User: The target is an anti-sigma factor antagonist from Pseudonocardia.

Target sequence: MSVLSSPASRGPSRPGGLDTSLTRPAPGVHVLVVDGEVDTLTAPTLGEALGALLEQEPTDAVAAVDLDGVGFLASSGLAVLIRAAHRAEAQGRALHLLGGSRAVTRPLEVTGSDRLFTLLPGLDELLGRVHGDRSTGRVRRPD

Starting minibinder: GEEEVEEEIDELEEEFVREGERQIARAREESEEAEEDWQNLLELKLYLLREVRQMPLRDKRRRLRILRRARRRAGEDPRRFFREVFRGIARLQ

This is the structural model for those sequences.
């Protein structure tokens, strides 16, 4: 049963059951919120949204993807995420992943791809790191 | 040419399936979770090949070289395999 963010009667089509929203919860922090299922039909939408996230200026802004609303992640979605992590790395940036059920984290672990991301439990943890680092003048680095 | 590359893709696909089915069967003896993990690993390999089939010939050849090198280096280690593959793909950028 979905968690109510996208009830069966909400969207006109199940293949369009992936929603993305680029948010700015704090200055210099950009978070792509993803809700729904990532499969072969929806993975291109996720890829476009990740591209938009990584094109946000300035390039030293914090970039994150909130996967707490993702109930299913097929191989096509996994490949899209991994490619985005490599794009971020080429820009000298870390791509943060926020939340994520076992459906998301397990495929990352078994492929060894979890190491490409900075994994945090949620937005509060991200914002806490950003505010703390700005107050001390230090920026925390991913592992 | 192009026909030869398609045969190479078919051969690699058959190898992935054969190896993956053995790994899945072995994992089933351990747990349903292990079986699901290996199923997902095989599905990712097959997805990457489906992407290759849709590419122009030059790109198919480049991707095949990456996949084969990764397979040789990783043996049965899926973490090394995917690390090698995705690093190789990123270098084409």
């Amino acid at each position: 049963m979905s968690v109510l963010s996208s009830p069966a009667s909400r969207g006109p089509s199940r293949p369009g059951g992936l929603d993305t929203s680029l948010t700015r919860p704090a200055p210099g922090v950009h978070v792509l919120v993803v809700d729904g299922e990532v499969d072969t039909l929806t993975a291109p939408t996720l890829g476009e949204a990740l591209g938009a996230l990584l094109e946000q200026e300035p390039t030293d802004a914090v970039a994150a993807v909130d996967l707490d609303g993702v109930g299913f992640l097929a191989s096509s979605g996994l490949a899209v995420l991994i490619r985005a992590a490599h794009r971020a790395e080429a820009q000298g940036r870390a791509l943060h992943l926020l939340g994520g059920s076992r459906a998301v984290t397990r495929p990352l672990e078994v492929t060894g791809s979890d190491r490409l991301f900075t994994l945090l439990p949620g937005l509060d943890e991200l914002l806490g790191r950003v505010h703390g680092d700005r107050s001390t003048g230090r920026v925390r680095r991913p592992d | 040419g192009e026909e030869e590359v398609e045969e190479e893709i078919d051969e690699l696909e058959e190898e992935f399936v054969r190896e993956g089915e053995r790994q899945i069967a072995r994992a089933r003896e351990e747990s349903e979770e292990a079986e699901e993990d290996w199923q997902n690993l095989l599905e990712l390999k097959l997805y990457l090949l489906r992407e290759v089939r849709q590419m122009p010939l030059r790109d198919k050849r480049r991707r095949l070289r990456i996949l084969r090198r990764a397979r040789r280096r990783a043996g049965e280690d899926p973490r090394r395999f995917f690390r090698e593959v995705f690093r190789g793909i990123a270098r084409l950028q």

All structures and binding outcomes here are predicted, not measured.

Binder Tyr47 rests against target Ser75, Ser76 and Ala79, while binder Pro78 grazes target Val110 and Thr111. Which direction does binding move with Y47S plus P78F?

Model: Sharply downward in the prediction, with no reliable pose. Losing the tyrosine ring, replacing the proline or both could be responsible.

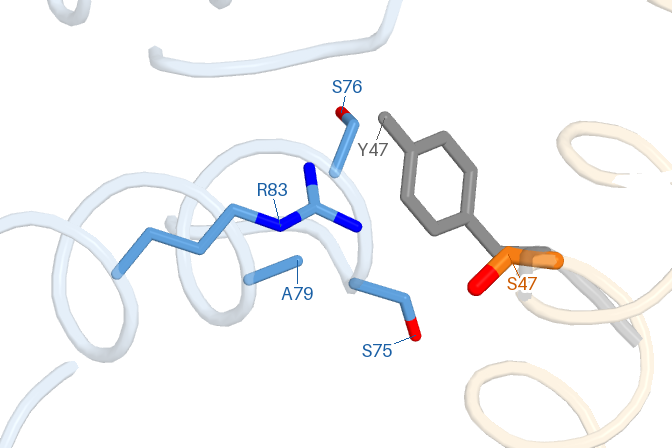
Y47S on the earlier pose near target Ser75, Ser76, Ala79 and Arg83, with the old side chain gray, the new orange and target residues blue. The close-ups each come from a single predicted structure, whose polar contacts are dashed; the text goes by what most predictions agree on, which may be fewer bonds.

User: Binder Leu41 sits against target Val110 and Thr111. Is L41S a gain or a loss?

Model: A large predicted loss. The binder docks differently, and serine only brushes target Val110. It is probably too small and polar to cover this patch.

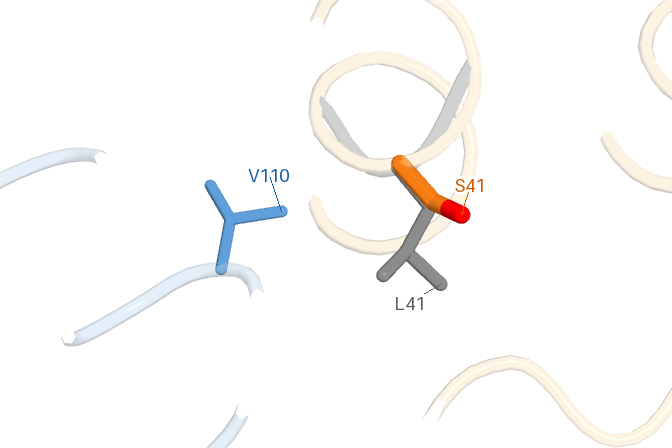
L41S near target Val110, with the old binder laid onto the new pose.

User: Could P78L, replacing the binder proline that skims target Val110 and Thr111, boost affinity?

Model: No, predicted binding falls steeply, and no convincing complex forms. Proline may shape the binder's fourth helix, or larger side chains may not fit.

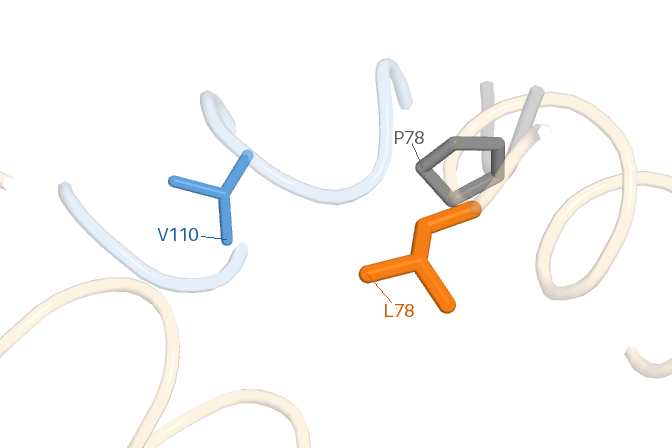
P78L beside target Val110.

User: Binder Glu43 only grazes target Ser75. Characterise the effect of E43Q.

Model: Very unfavourable in the model, which finds no dependable pose. So slight a contact does not explain the drop.

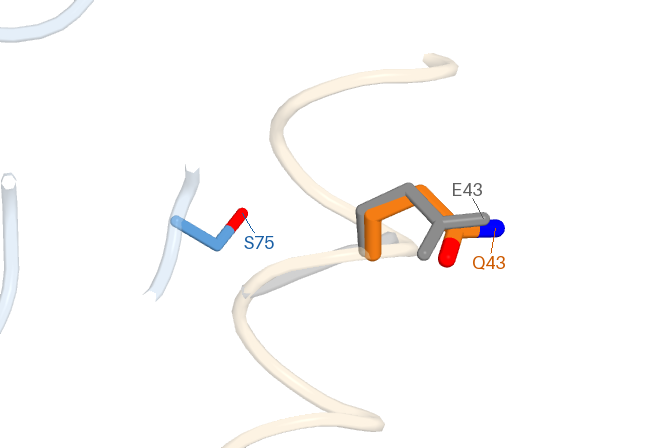
E43Q on the earlier pose, beside target Ser75.

User: Binder Leu48 brushes target Arg83, and binder Glu51 forms a salt bridge with it. Where does binding move with L48F plus E51H?

Model: Far downward, as predicted, and the docking becomes uncertain. Removing the negative charge plausibly hurts, but so might the added ring at 48.

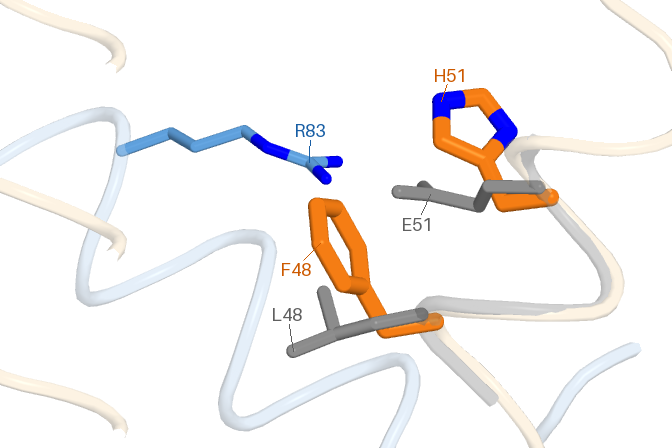
E51H and L48F on the earlier pose, near target Arg83.

User: Binder Phe86 lies on target Ala79 and Ile82, and binder Arg87 just reaches target His86. Is F86Q with R87A a gain or a loss?

Model: A heavy computed loss, without a trustworthy pose. Polar glutamine probably suits that nonpolar patch poorly, though R87A may contribute.

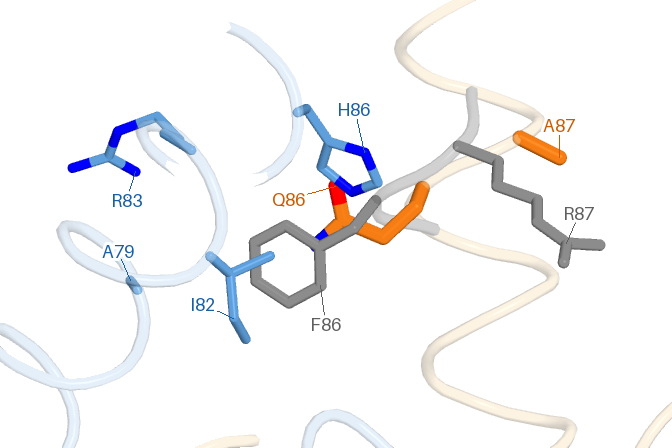
F86Q and R87A near target Ala79, Ile82, Arg83 and His86.

User: Binder Asn40 and Arg87 lightly touch target Ser75 and His86, respectively. Could N40F with R87E boost affinity?

Model: Yes, predicted binding improves, and this mutant becomes the baseline. Phe40 nestles among target Ala74, Ser75, Leu78 and Pro107, while Glu87 only grazes target His86. Burying the ring is a plausible reason, but neither mutation is tested alone.

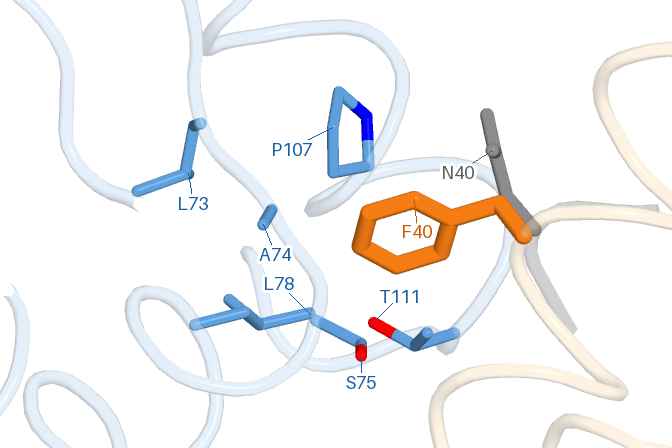
N40F among target Leu73, Ala74, Ser75, Leu78, Pro107 and Thr111.

User: Binder Arg79 hydrogen-bonds to the backbone of target Glu109 and leans on target Thr111 and Gly112. Characterise the effect of R79K.

Model: Favourable: modelled binding improves, and the mutation is kept. Lysine gives up the hydrogen bond but lies along target Val110, Thr111 and Gly112. Its slimmer tip may fit this surface better.

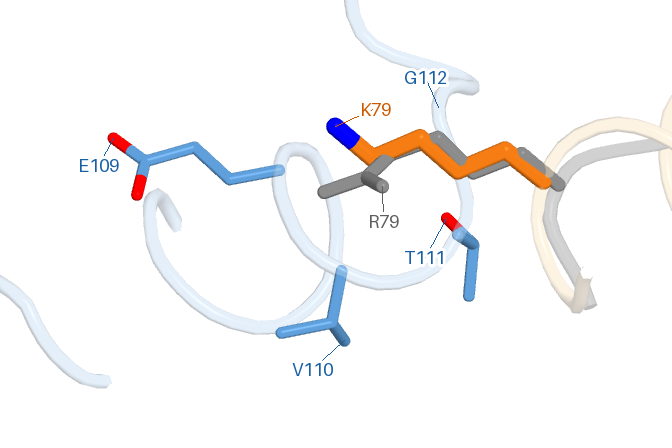
R79K beside target Glu109, Val110, Thr111 and Gly112.

User: Binder Phe82 presses on target Thr111. Which direction does binding move with F82V?

Model: Upward in the prediction, so it joins the baseline. Valine still meets target Thr111, although binder Leu41 no longer does. Binder Glu33 and Phe86 gain packing against target Arg106 and Arg83, respectively, suggesting that a smaller residue lets the helices settle.

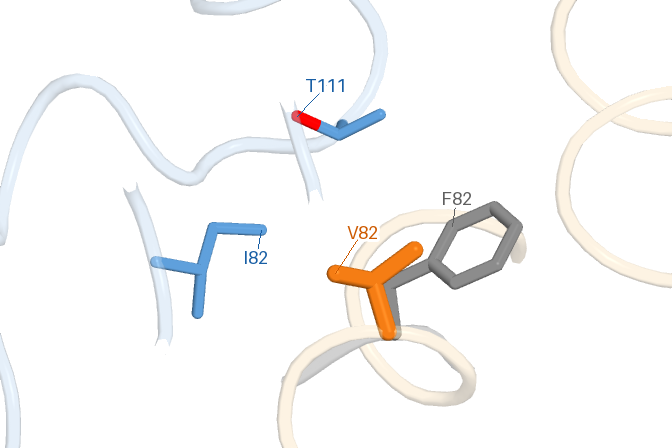
F82V near target Ile82 and Thr111.

User: Binder Tyr47 now covers target Ser76 and Ala79, and binder Phe86 covers target Ala79, Ile82 and Arg83. Is Y47D with F86M a gain or a loss?

Model: A large predicted loss, with a shifted pose. Asp47 hydrogen-bonds to target Ser75 and the Ser76 backbone, while Met86 meets target Ile82, His86 and Leu116. Binder Phe40 and Leu44 lose their backbone hydrogen bonds to target Ser75. The new contacts apparently cannot replace two aromatic rings.

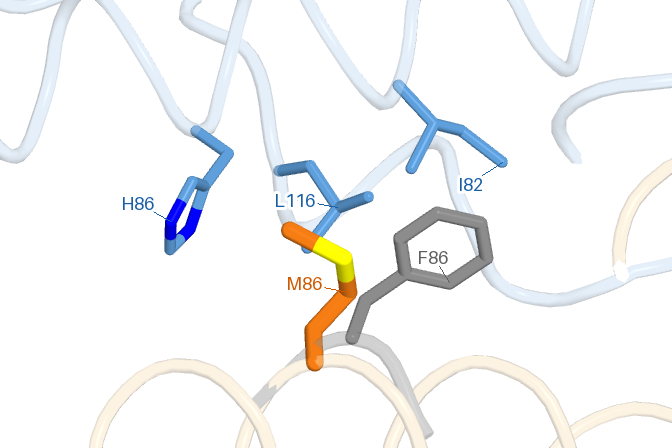
F86M near target Ile82, His86 and Leu116, with the old binder laid onto the new pose.

User: Binder Phe40 fits against target Ala74, Ser75, Leu78 and Pro107. Could F40W boost affinity?

Model: No, it is expected to reduce binding. Tryptophan keeps those partners, reaches target Thr111 and hydrogen-bonds to the backbone of target Leu73. These contacts do not explain the decline; perhaps the larger ring fits awkwardly.

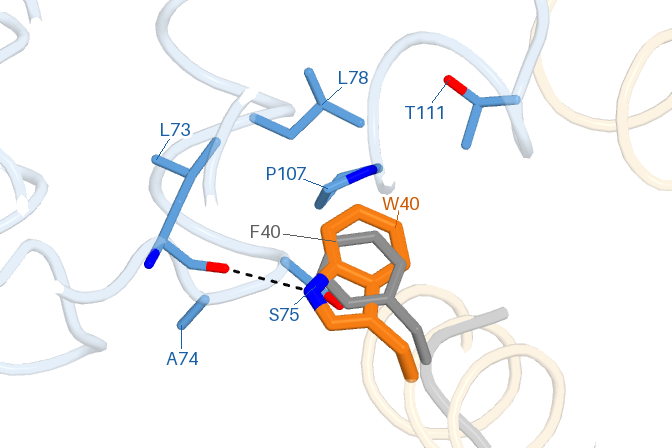
F40W among target Leu73, Ala74, Ser75, Leu78, Pro107 and Thr111.

User: Binder Leu48 has only a glancing contact with target Arg83. Characterise the effect of L48E.

Model: Strongly unfavourable by prediction, leaving no reliable pose despite the nearby positive charge. Leucine may help hold the binder's own helices together.

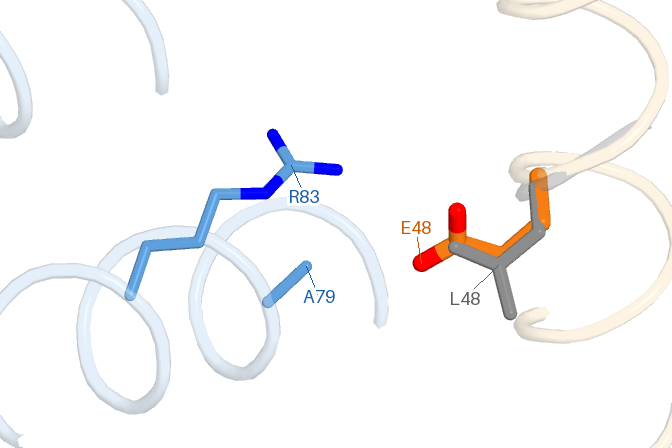
L48E on the earlier pose, near target Ala79 and Arg83.

User: Binder Glu43 skims target Ser75, which binder Leu44 holds through packing and a backbone hydrogen bond. Where does binding move with E43M plus L44F?

Model: Nowhere much; predicted binding stays flat, and the baseline stands. Met43 remains peripheral, and Phe44 spreads over target Ser75, Leu78 and Ala79. Binder Phe40 loses target Ala74 and its backbone bond to target Ser75, so gains and losses may cancel.

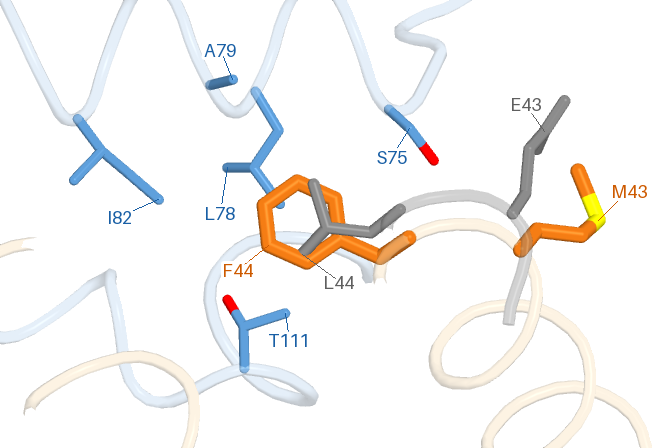
L44F and E43M near target Ser75, Leu78, Ala79, Ile82 and Thr111.

User: Binder Glu33 forms salt bridges with target Arg102 and Arg106. Is E33Q a gain or a loss?

Model: Seemingly neither; the prediction is a wash, so Glu33 stays. Glutamine hydrogen-bonds to target Arg102 and still rests on target Arg106, suggesting the charge is dispensable.

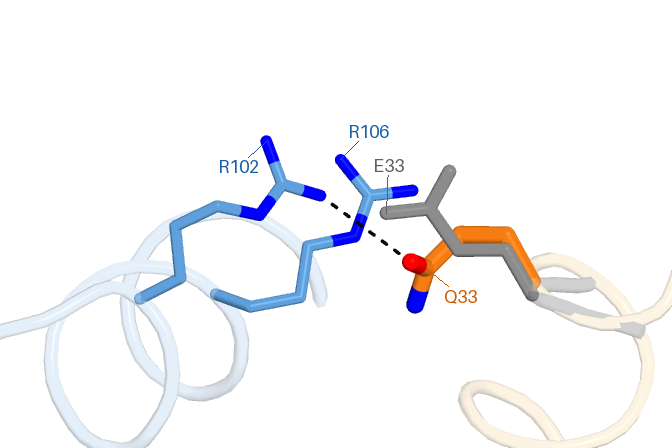
E33Q beside target Arg102 and Arg106.

User: Binder Arg18, in the first helix, makes no lasting target contact. Could R18E boost affinity?

Model: No, computed binding stays about level, and the mutation is not kept. Glutamate also stays clear of the target, which probably explains the indifference.

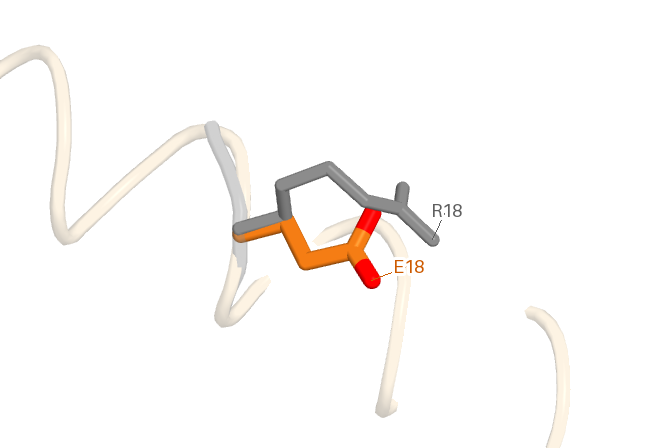
R18E, with no target residue close enough to draw.

User: Binder Glu33 pairs with target Arg102 and Arg106, and binder Tyr47 lies on target Ser76 and Ala79. Characterise the effect of E33R with Y47F.

Model: Neutral: modelled binding is essentially unaltered, and the baseline remains. Arg33 still leans on target Arg106 despite facing two positive charges, and Phe47 keeps the ring's contacts. Unless the effects offset each other, neither the charge nor the hydroxyl matters much.

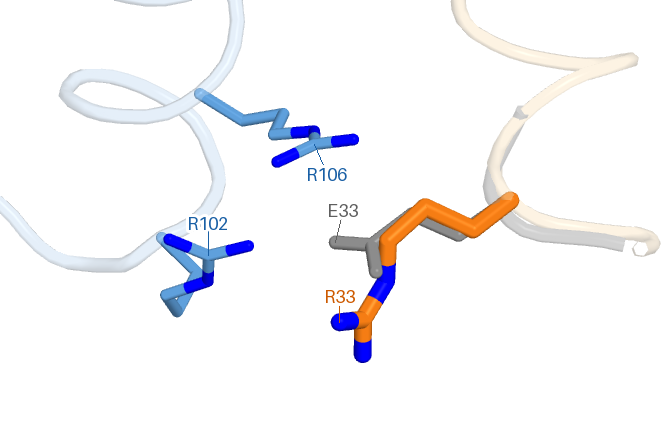
E33R beside target Arg102 and Arg106.

User: Binder Phe40 contacts target Ala74, Ser75, Leu78 and Pro107, and binder Leu41 contacts target Val110. Which direction does binding move with F40H plus L41A?

Model: Steeply downward in the model. His40 retains only target Pro107, and Ala41 has no stable contact. Lost nonpolar packing is the likely cause, though each mutation's share is unknown.

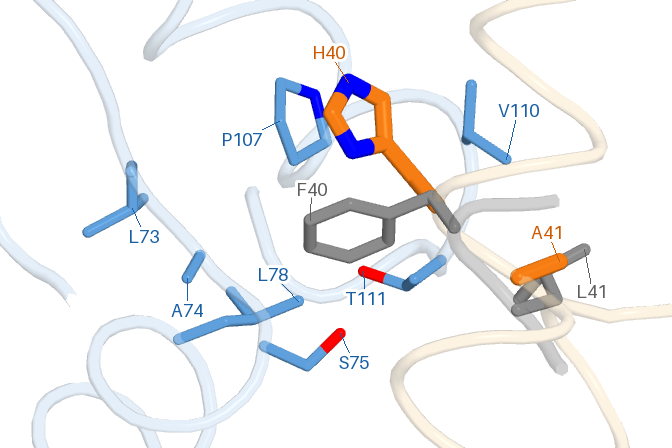
F40H and L41A near target Ala74, Ser75, Leu78, Pro107 and Val110.

User: Binder Phe86 spans target Ala79, Ile82 and Arg83. Is F86M alone a gain or a loss?

Model: A large predicted loss. Methionine keeps target Ile82 but trades Ala79 and Arg83 for His86 and Leu116, while binder Ala90 loses target His86. A flexible chain apparently cannot stand in for the flat ring.

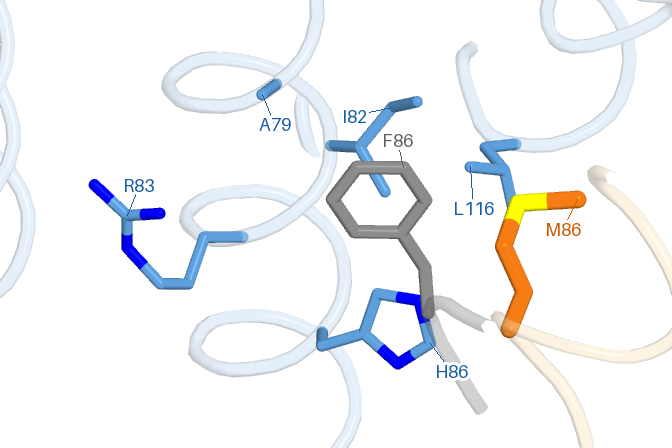
F86M among target Ala79, Ile82, Arg83, His86 and Leu116.

User: Which design ranks best, and what does this target want from a binder?

Model: The best carries N40F, R79K, F82V and R87E. It is predicted to bind far better than the start, with a confidently modelled interface.

Its sequence: GEEEVEEEIDELEEEFVREGERQIARAREESEEAEEDWQFLLELKLYLLREVRQMPLRDKRRRLRILRRARRRAGEDPKRFVREVFEGIARLQ

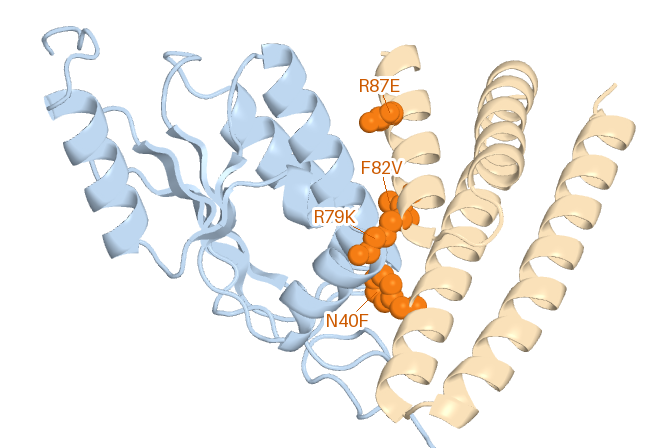
The whole final complex, with the target pale blue, the binder pale orange and side chains that differ from the start as orange spheres.

The predictions favour nonpolar packing from the binder's second and fourth helices. On the second, that means Phe40 against target Leu78 and Pro107, Leu41 on target Val110, and an aromatic ring at 47 over target Ser76 and Ala79. On the fourth, it means Lys79 along target Val110 to Gly112, compact Val82 on target Thr111, and Phe86 across target Ala79, Ile82 and Arg83.

Binder Asp37 and Glu51 pair with target Arg106 and Arg83, respectively, though neither is tested alone, while binder position 33 appears tolerant of charge.

In the binder, the predictions argue against tryptophan at 40, small side chains at 41, and giving up the ring at 86 or probably 47. They also favour keeping Leu48 and Pro78 and avoiding glutamine at 43, even though these positions scarcely meet the target.